Minibinder design against the DUF7344 domain-containing protein of Haladaptatus salinisoli

Target sequence: MTSRERPETPAVDDLSIPTQSLDAILDLLSNEYRRHILYHFHGQPQAVATVDELVTHLRTQFDIQVAGDTDRLRIQLLHTHLPRLEKHGILEYDERSETVHYRDKREIERVVAIVKFAEIQRENTICLF

Starting binder sequence: SKEEVKKFLAKNDFESAGEFLEKLKELIKKANLSADELFDIAAFYWVNVILKPKNKKDKKKALKVMKYLLKVAFEKEKSQ

Predicted complex (target, then binder):
């Protein structure tokens, strides 16, 4: 029960950026699989994807062709990456339908857009010449 | 200028992270950059420093710099 567990609404409204929020966002974005999960949602008209769709997206993005490695990717997604993103309120995982529902969160979307654009521009540097 | 800040960030000298941050704050104050320019600097830092980690210690320090850049950019955007 520290000061961070006792939210004071005026402090958030008076400040542009809560420090703890940025720490969490940057830690989440430090992992390449979590970045590309968020990129997938950022570019989609629907805020829902199945686990299978996310596995396919990540497998294609990182050129994972071995079936055993795909199984490991699925396990990491279900047991590490989705739980971390869900813990921070970024998405919701429905175990029964194996679907992921992206939650619109203004701060994360803006940071995701910045790092997504920067990462894509790096990949296309040759095309800019 | 934006390019001066980018050159400073590209040095990526972390012997003293506190000293590095203080010099960065000084440079940003003098440059009087727009919010868009600050976001561009943050994107530059992400790609050229954060995504090219030398080791885990440098990654943690670099994330502190990235946090500062985003904080200043968001604050500038709100005041614009």
């Amino acid at each position: 029960m520290t000061s961070r567990e006792r939210p004071e609404t005026p402090a958030v409204d008076d400040l542009s950026i809560p420090t703890q929020s940025l720490d969490a966002i940057l830690d989440l974005l430090s992992n390449e699989y979590r970045r590309h999960i968020l990129y997938h949602f950022h570019g989609q008209p629907q805020a829902v994807a199945t686990v299978d769709e996310l596995v396919t997206h990540l497998r294609t993005q990182f050129d994972i062709q071995v079936a055993g490695d795909t199984d490991r990717l699925r396990i990491q997604l279900l047991h590490t990456h989705l739980p971390r993103l869900e813990k921070h309120g970024i998405l919701e995982y429905d175990e029964r339908s194996e679907t992921v529902h992206y939650r619109d969160k203004r701060e994360i979307e803006r940071v995701v857009a910045i790092v997504k654009f920067a990462e894509i521009q790096r990949e296309n540097t040759i095309c800019l010449f | 200028s934006k390019e001066e800040v980018k050159k400073f960030l590209a040095k990526n000298d972390f012997e003293s992270a506190g000293e590095f941050l203080e010099k960065l704050k000084e440079l940003i104050k003098k440059a009087n950059l727009s919010a868009d320019e600050l976001f561009d600097i943050a994107a530059f830092y992400w790609v050229n420093v954060i995504l090219k980690p030398k080791n885990k210690k440098d990654k943690k320090k670099a994330l502190k710099v990235m946090k500062y850049l985003l904080k200043v950019a968001f604050e500038k955007e709100k005041s614009q």

All structures and binding effects described here are computed predictions, not measurements.

Relative to the starting binder, which is the first incumbent, L51→F + E75→K makes the predicted interaction neither stronger nor weaker. On the binder's third helix, F51 lies against target R122, whereas leucine lay against E119. K75, on the fourth helix, has no stable contact. The binder shifts, its W46 and I50 gaining contacts while V47 leaves target A118, so gains and losses may cancel. Neither edit is kept.

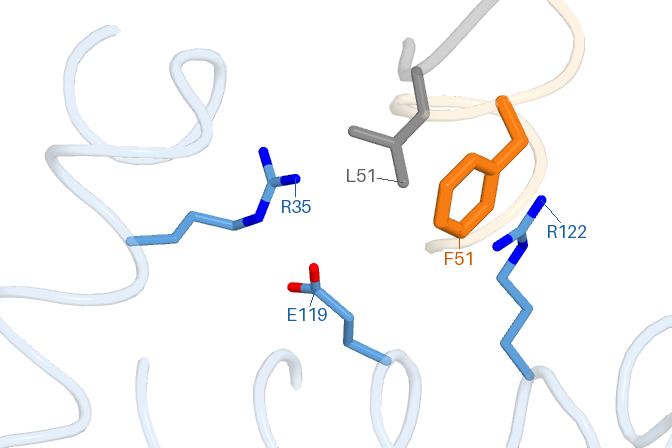
L51→F near target R35, E119 and R122, with the old side chain gray, the new one orange and target residues blue. Only one of the repeated predictions is pictured each time, with dashes for its possible hydrogen bonds; only those that persist from model to model count as bonds in the text.

With D40→E + W46→F, predicted affinity increases. Both edits are on the third helix, where neither acid at 40 has a lasting contact. F46 retains tryptophan's packing against target L29 and V115 and adds L26 and R35. The binder resettles, bringing A43 onto target I114 and V47 onto E119, while L51 moves from E119 to R35. The smaller ring may seat well on this largely nonpolar patch, although its effect is not isolated. This variant becomes the incumbent.

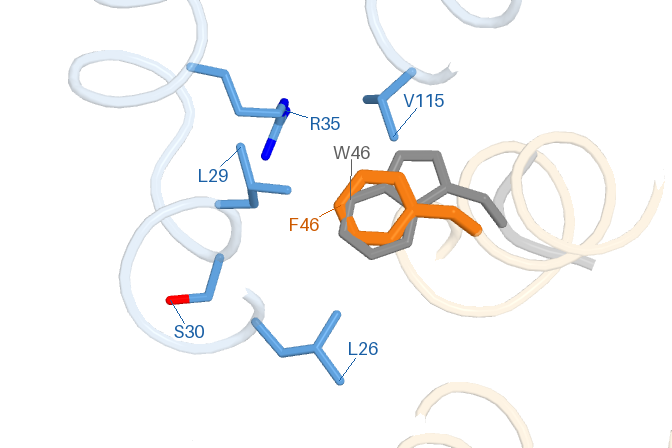
W46→F among target L26, L29, S30, R35 and V115.

The predicted consequence of F46→W + V47→G is strengthened binding. The restored tryptophan contacts target L29, R35, V115 and A118. Valine packed against target A118, E119 and R122, while glycine only grazes A118 and R122. In the shifted pose, binder L51 returns to E119 and K59 hydrogen-bonds to the backbone of target S30, though D36 loses a salt bridge to target R110. Removing the side chain at 47 plausibly lets the large ring next door settle in. Both edits enter the incumbent.

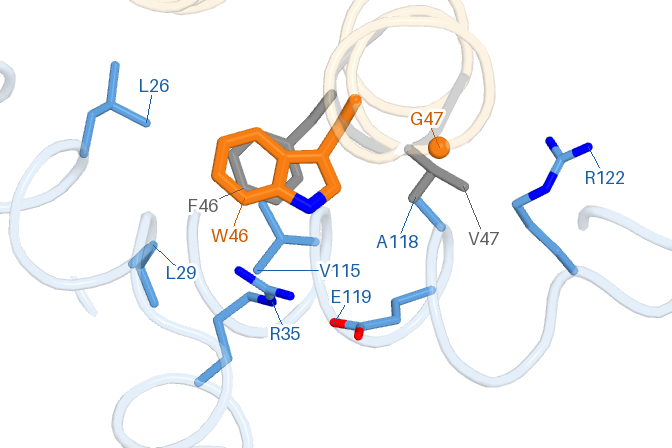
F46→W + V47→G with target L29, R35, V115, A118, E119 and R122.

No effect on affinity is expected from S1→G + A43→Q. The binder's first residue stays clear of the target. On the third helix, glutamine reaches target I114, F117 and A118, where alanine only brushed I114 and A118. Burying a polar amide against nonpolar groups may cost as much as the added packing earns. The incumbent stands.

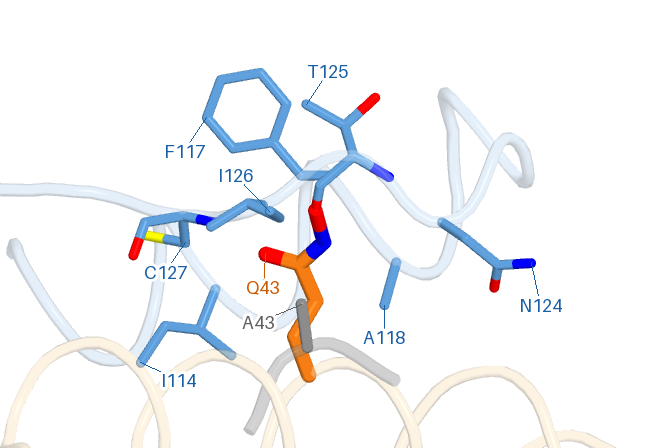
A43→Q beside target I114, F117 and A118.

Against the incumbent, E40→A + L51→I makes the modelled interaction much weaker. I51 still meets target E119, and A40 picks up target L128, while binder K6 and I41 reach target F129. These contacts do not explain the drop, but they show that touching more of the target's tail is no guarantee of improvement. Both edits are dropped.

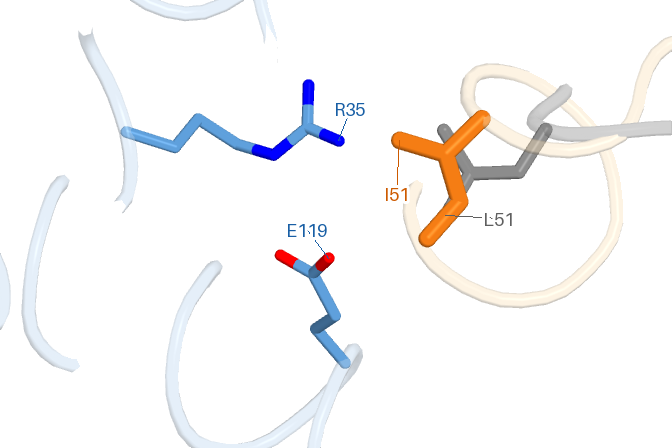
L51→I near target R35 and E119.

In the event of E40→Y + K67→N, predicted affinity stays about level. Y40 gains packing against target F117. On the fourth helix, N67 replaces lysine's salt bridge to target D23 with a hydrogen bond, keeping contact with L22 but not L26. Either a neutral polar partner is enough for D23, or the tyrosine offsets a loss. The incumbent is unchanged.

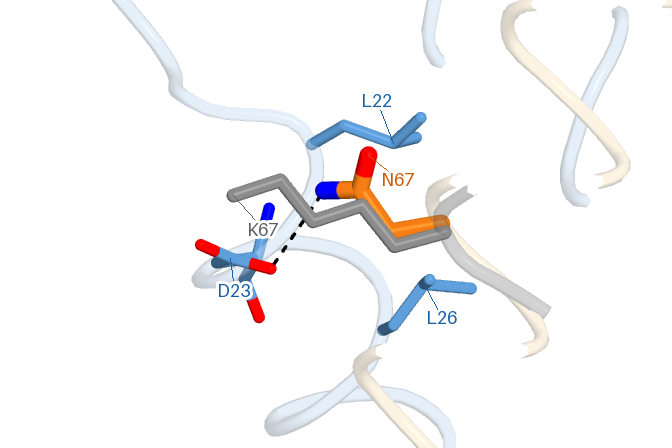
K67→N facing target L22, D23 and L26.

The computed consequence of E40→L + G47→F is greatly weakened binding. L40 reaches target F129, and F47 presses against E119 and R122. The binder moves, so that W46 loses target R35 and A118, and L51 trades E119 for R35. Bulk at 47 seems to displace the tryptophan, though the edit at 40 may contribute. The variant is set aside.

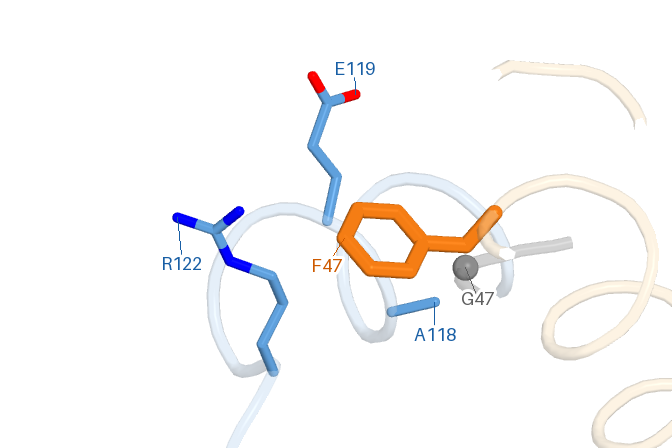
G47→F beside target A118, E119 and R122.

The expected effect of L51→A + E77→K on affinity is strongly detrimental. Alanine is too short to keep leucine's contact with target E119. On the fourth helix, the charge reversal removes the salt bridge to target R110, and lysine finds no replacement. Either loss could be responsible, and neither edit is retained.

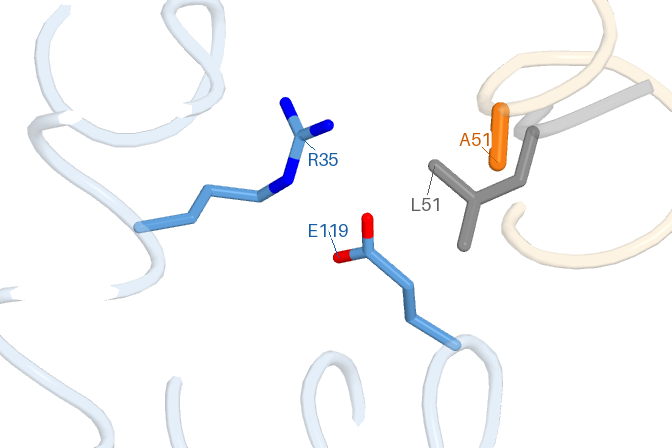
L51→A near target R35 and E119.

Compared with the incumbent, E26→K + D58→N leaves the predicted interaction about as strong. These binder positions, on the second and fourth helices, have no persistent target contact before or after, which probably explains why their charge matters little. The incumbent remains.

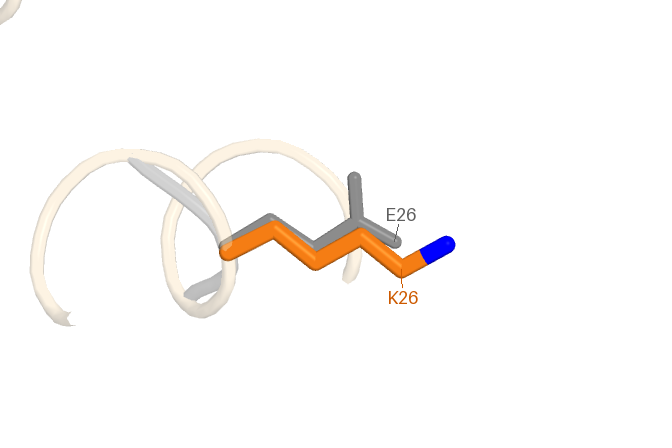
E26→K, with the old binder laid onto the new pose and no target residue near enough to draw.

With A42→V + N48→Q, predicted affinity falls sharply. On the third helix, valine turns a glancing contact with target I114 into packing, while glutamine loses asparagine's faint contact with R122. Such small changes do not account for the result, although a branched side chain at 42 might crowd the site or strain the helix. Neither is carried forward.

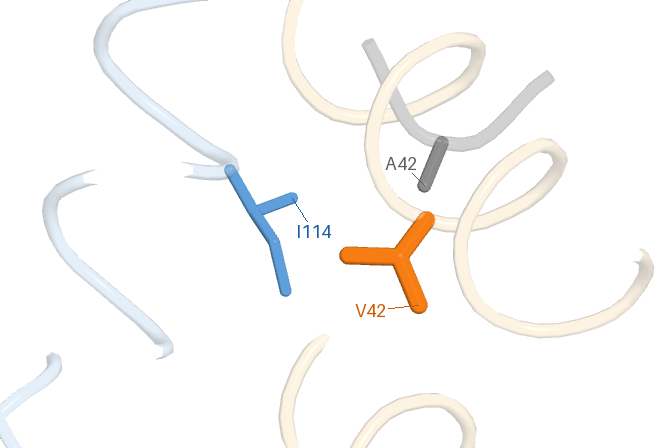
A42→V against target I114.

The modelled consequence of M66→I + E77→V is severely weakened binding. Both edits are on the fourth helix. I66 contacts target L26 as methionine did, but V77 cannot pair with R110 and only skims L15. The pose changes, separating binder W46 from target R35 and binder L70 from target L26. The missing salt bridge is a likely contributor, and stiffer isoleucine may also fit less well. The incumbent holds.

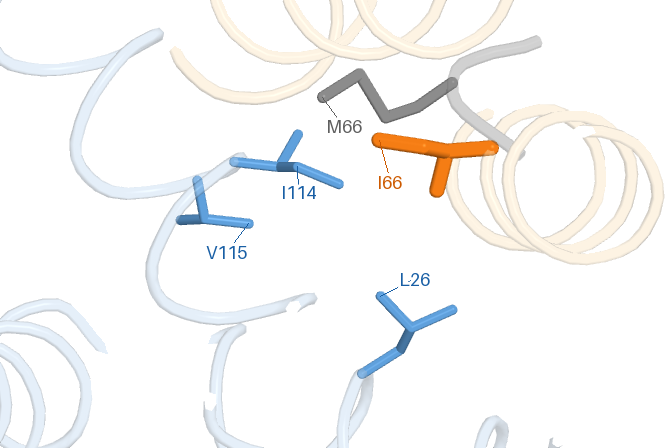
M66→I with target L26, I114 and V115.

For L70→W + E77→V, the predicted effect on affinity is highly detrimental. Leucine, on the fourth helix, sits among target L22, L26 and V111. Tryptophan gives up L22 and extends to L29 and V115, which binder W46 already contacts, and W46 loses R35 and A118. The two rings may compete for space, but the salt bridge to target R110 is also gone, so the cause is uncertain. Both edits are discarded.

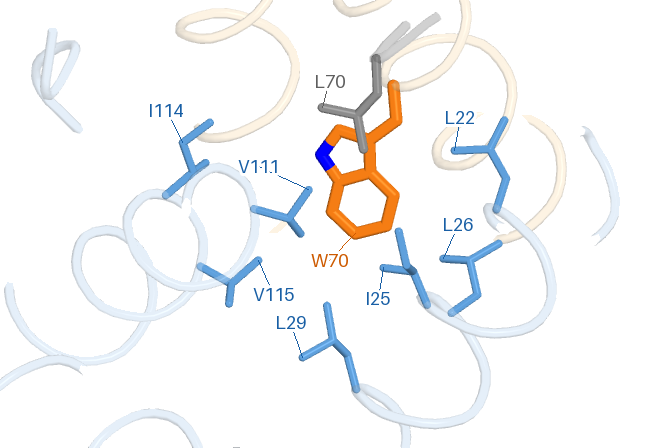
L70→W among target L22, L26, L29, V111 and V115.

Relative to the incumbent, L70→A + F74→H makes the predicted interaction far weaker. The variant cannot be placed reliably on the target, so its contacts are unknown. L70 covered target L22, L26 and V111, and F74, a helical turn away, covered R110 and V111. Shrinking one and making the other more polar probably strips away much of the hydrophobic contact. The incumbent stays.

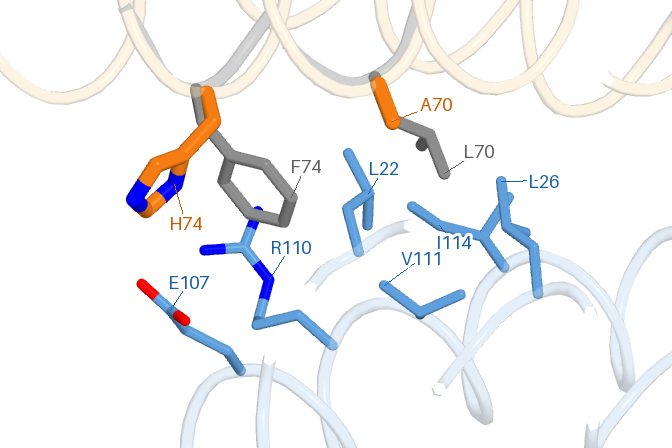
L70→A + F74→H laid onto the earlier design's pose, near target L22, L26, R110 and V111.

In the event of M66→I + L70→Q, affinity is expected to decrease steeply. Again, no trustworthy binding arrangement emerges. Both original side chains lay against target L26. The earlier variant carrying I66 still had a defined pose, which casts suspicion on glutamine, whose amide would find few partners on this nonpolar surface. Neither edit is adopted.

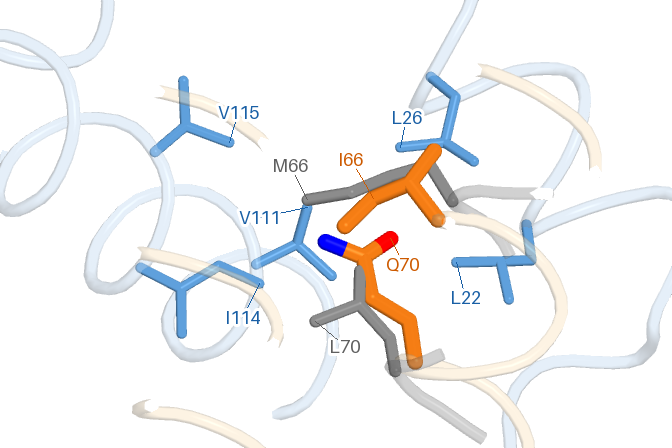
M66→I + L70→Q with target L22, L26 and V111.

The predicted consequence of S1→G + F14→Y + K71→E is stronger binding. Binder loop positions 1 and 14 make no sustained contact with the target. On the fourth helix, K71 grazed target L22, and E71 grazes T19 and L22, while binder K59 loses its hydrogen bond to the backbone of target S30. The contacts offer no clear reason for the gain. G1 appeared earlier in a neutral variant, which tentatively points to the other two edits. All three join the incumbent.

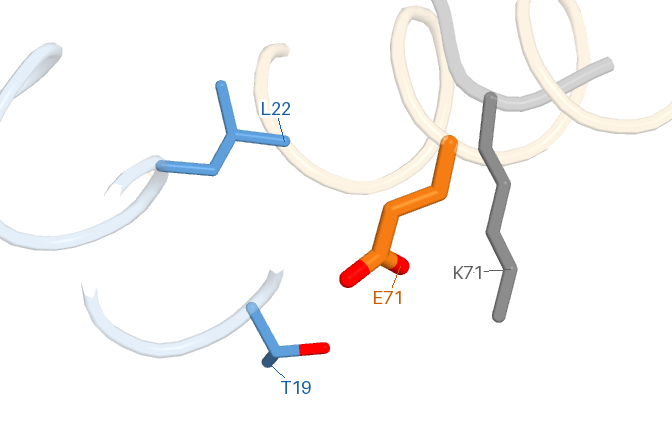
K71→E near target T19 and L22.

The computed effect of A43→E + K67→L + F74→R on affinity is very detrimental. No dependable pose is found, so the explanation rests on the old contacts. Leucine cannot preserve K67's salt bridge to target D23. Arginine would put positive charge beside target R110 in place of an aromatic ring, and glutamate would face nonpolar I114 and A118. Any of these could matter, and none is kept.

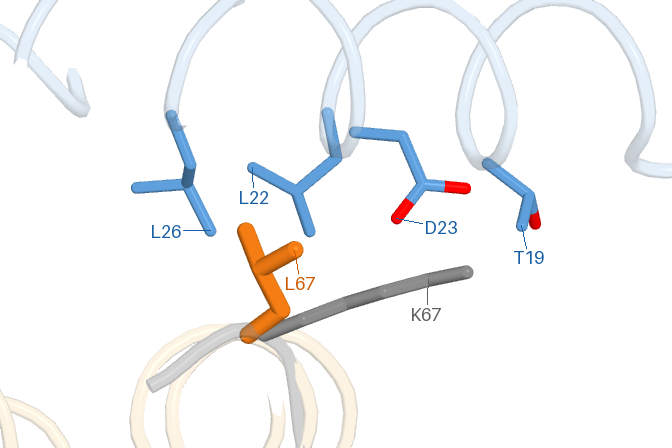
K67→L laid onto the earlier design's pose, beside target T19, L22, D23 and L26.

Against the incumbent, F39→Y + L70→Y + E77→K makes the modelled interaction much weaker. Y39, on the third helix, keeps phenylalanine's contact with target I114. Y70 retains target L22 and V111 but swaps L26 for I114, and K77 forfeits the salt bridge to R110. The binder shifts and its F74 leaves both R110 and V111, suggesting that the larger ring at 70, the reversed charge or both unseat the end of the fourth helix. The incumbent is retained.

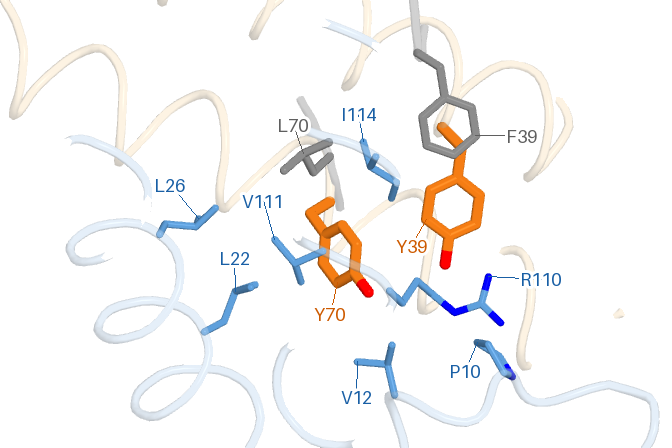
F39→Y + L70→Y with target L22, L26, R110, V111 and I114.

The best design overall is therefore the starting binder with S1→G + F14→Y + D40→E + V47→G + K71→E. It is predicted to bind far more strongly than the start, and its interface is modelled with confidence.

Final binder sequence: GKEEVKKFLAKNDYESAGEFLEKLKELIKKANLSADELFEIAAFYWGNVILKPKNKKDKKKALKVMKYLLEVAFEKEKSQ

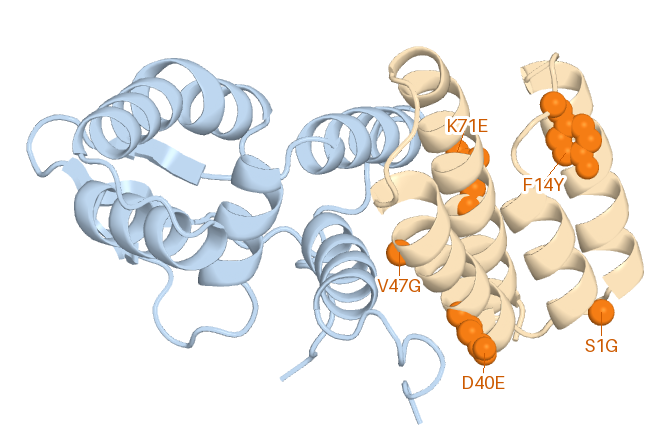
The final complex, with the target pale blue, the binder pale orange and the side chains that differ from the start as orange spheres.

On this target, the predictions favor a nonpolar face built from the binder's third and fourth helices. The third offers F39 to target I114, an aromatic ring at 46 to L29, R35 and V115, and L51 to E119. Tryptophan at 46 does best with glycine beside it at 47. The fourth helix lays M66, L70 and F74 across target L22, L26, V111 and R110. Leucine looks like the best fit at 70, since variants with smaller, larger or polar replacements all have much weaker predicted binding.

Around that face, the predictions favor complementary charges: binder E77 with target R110, K67 with D23 and, in the final model, K60 with D27. Every variant lacking the acid at 77 fares much worse, whereas asparagine at 67 appears tolerable. They disfavor bulk at 47, alanine or isoleucine at 51, and polar or positive residues at 74, and they give no reason to reach for the target's tail at L128 and F129. Because every variant combines edits, these preferences for individual positions remain inferences.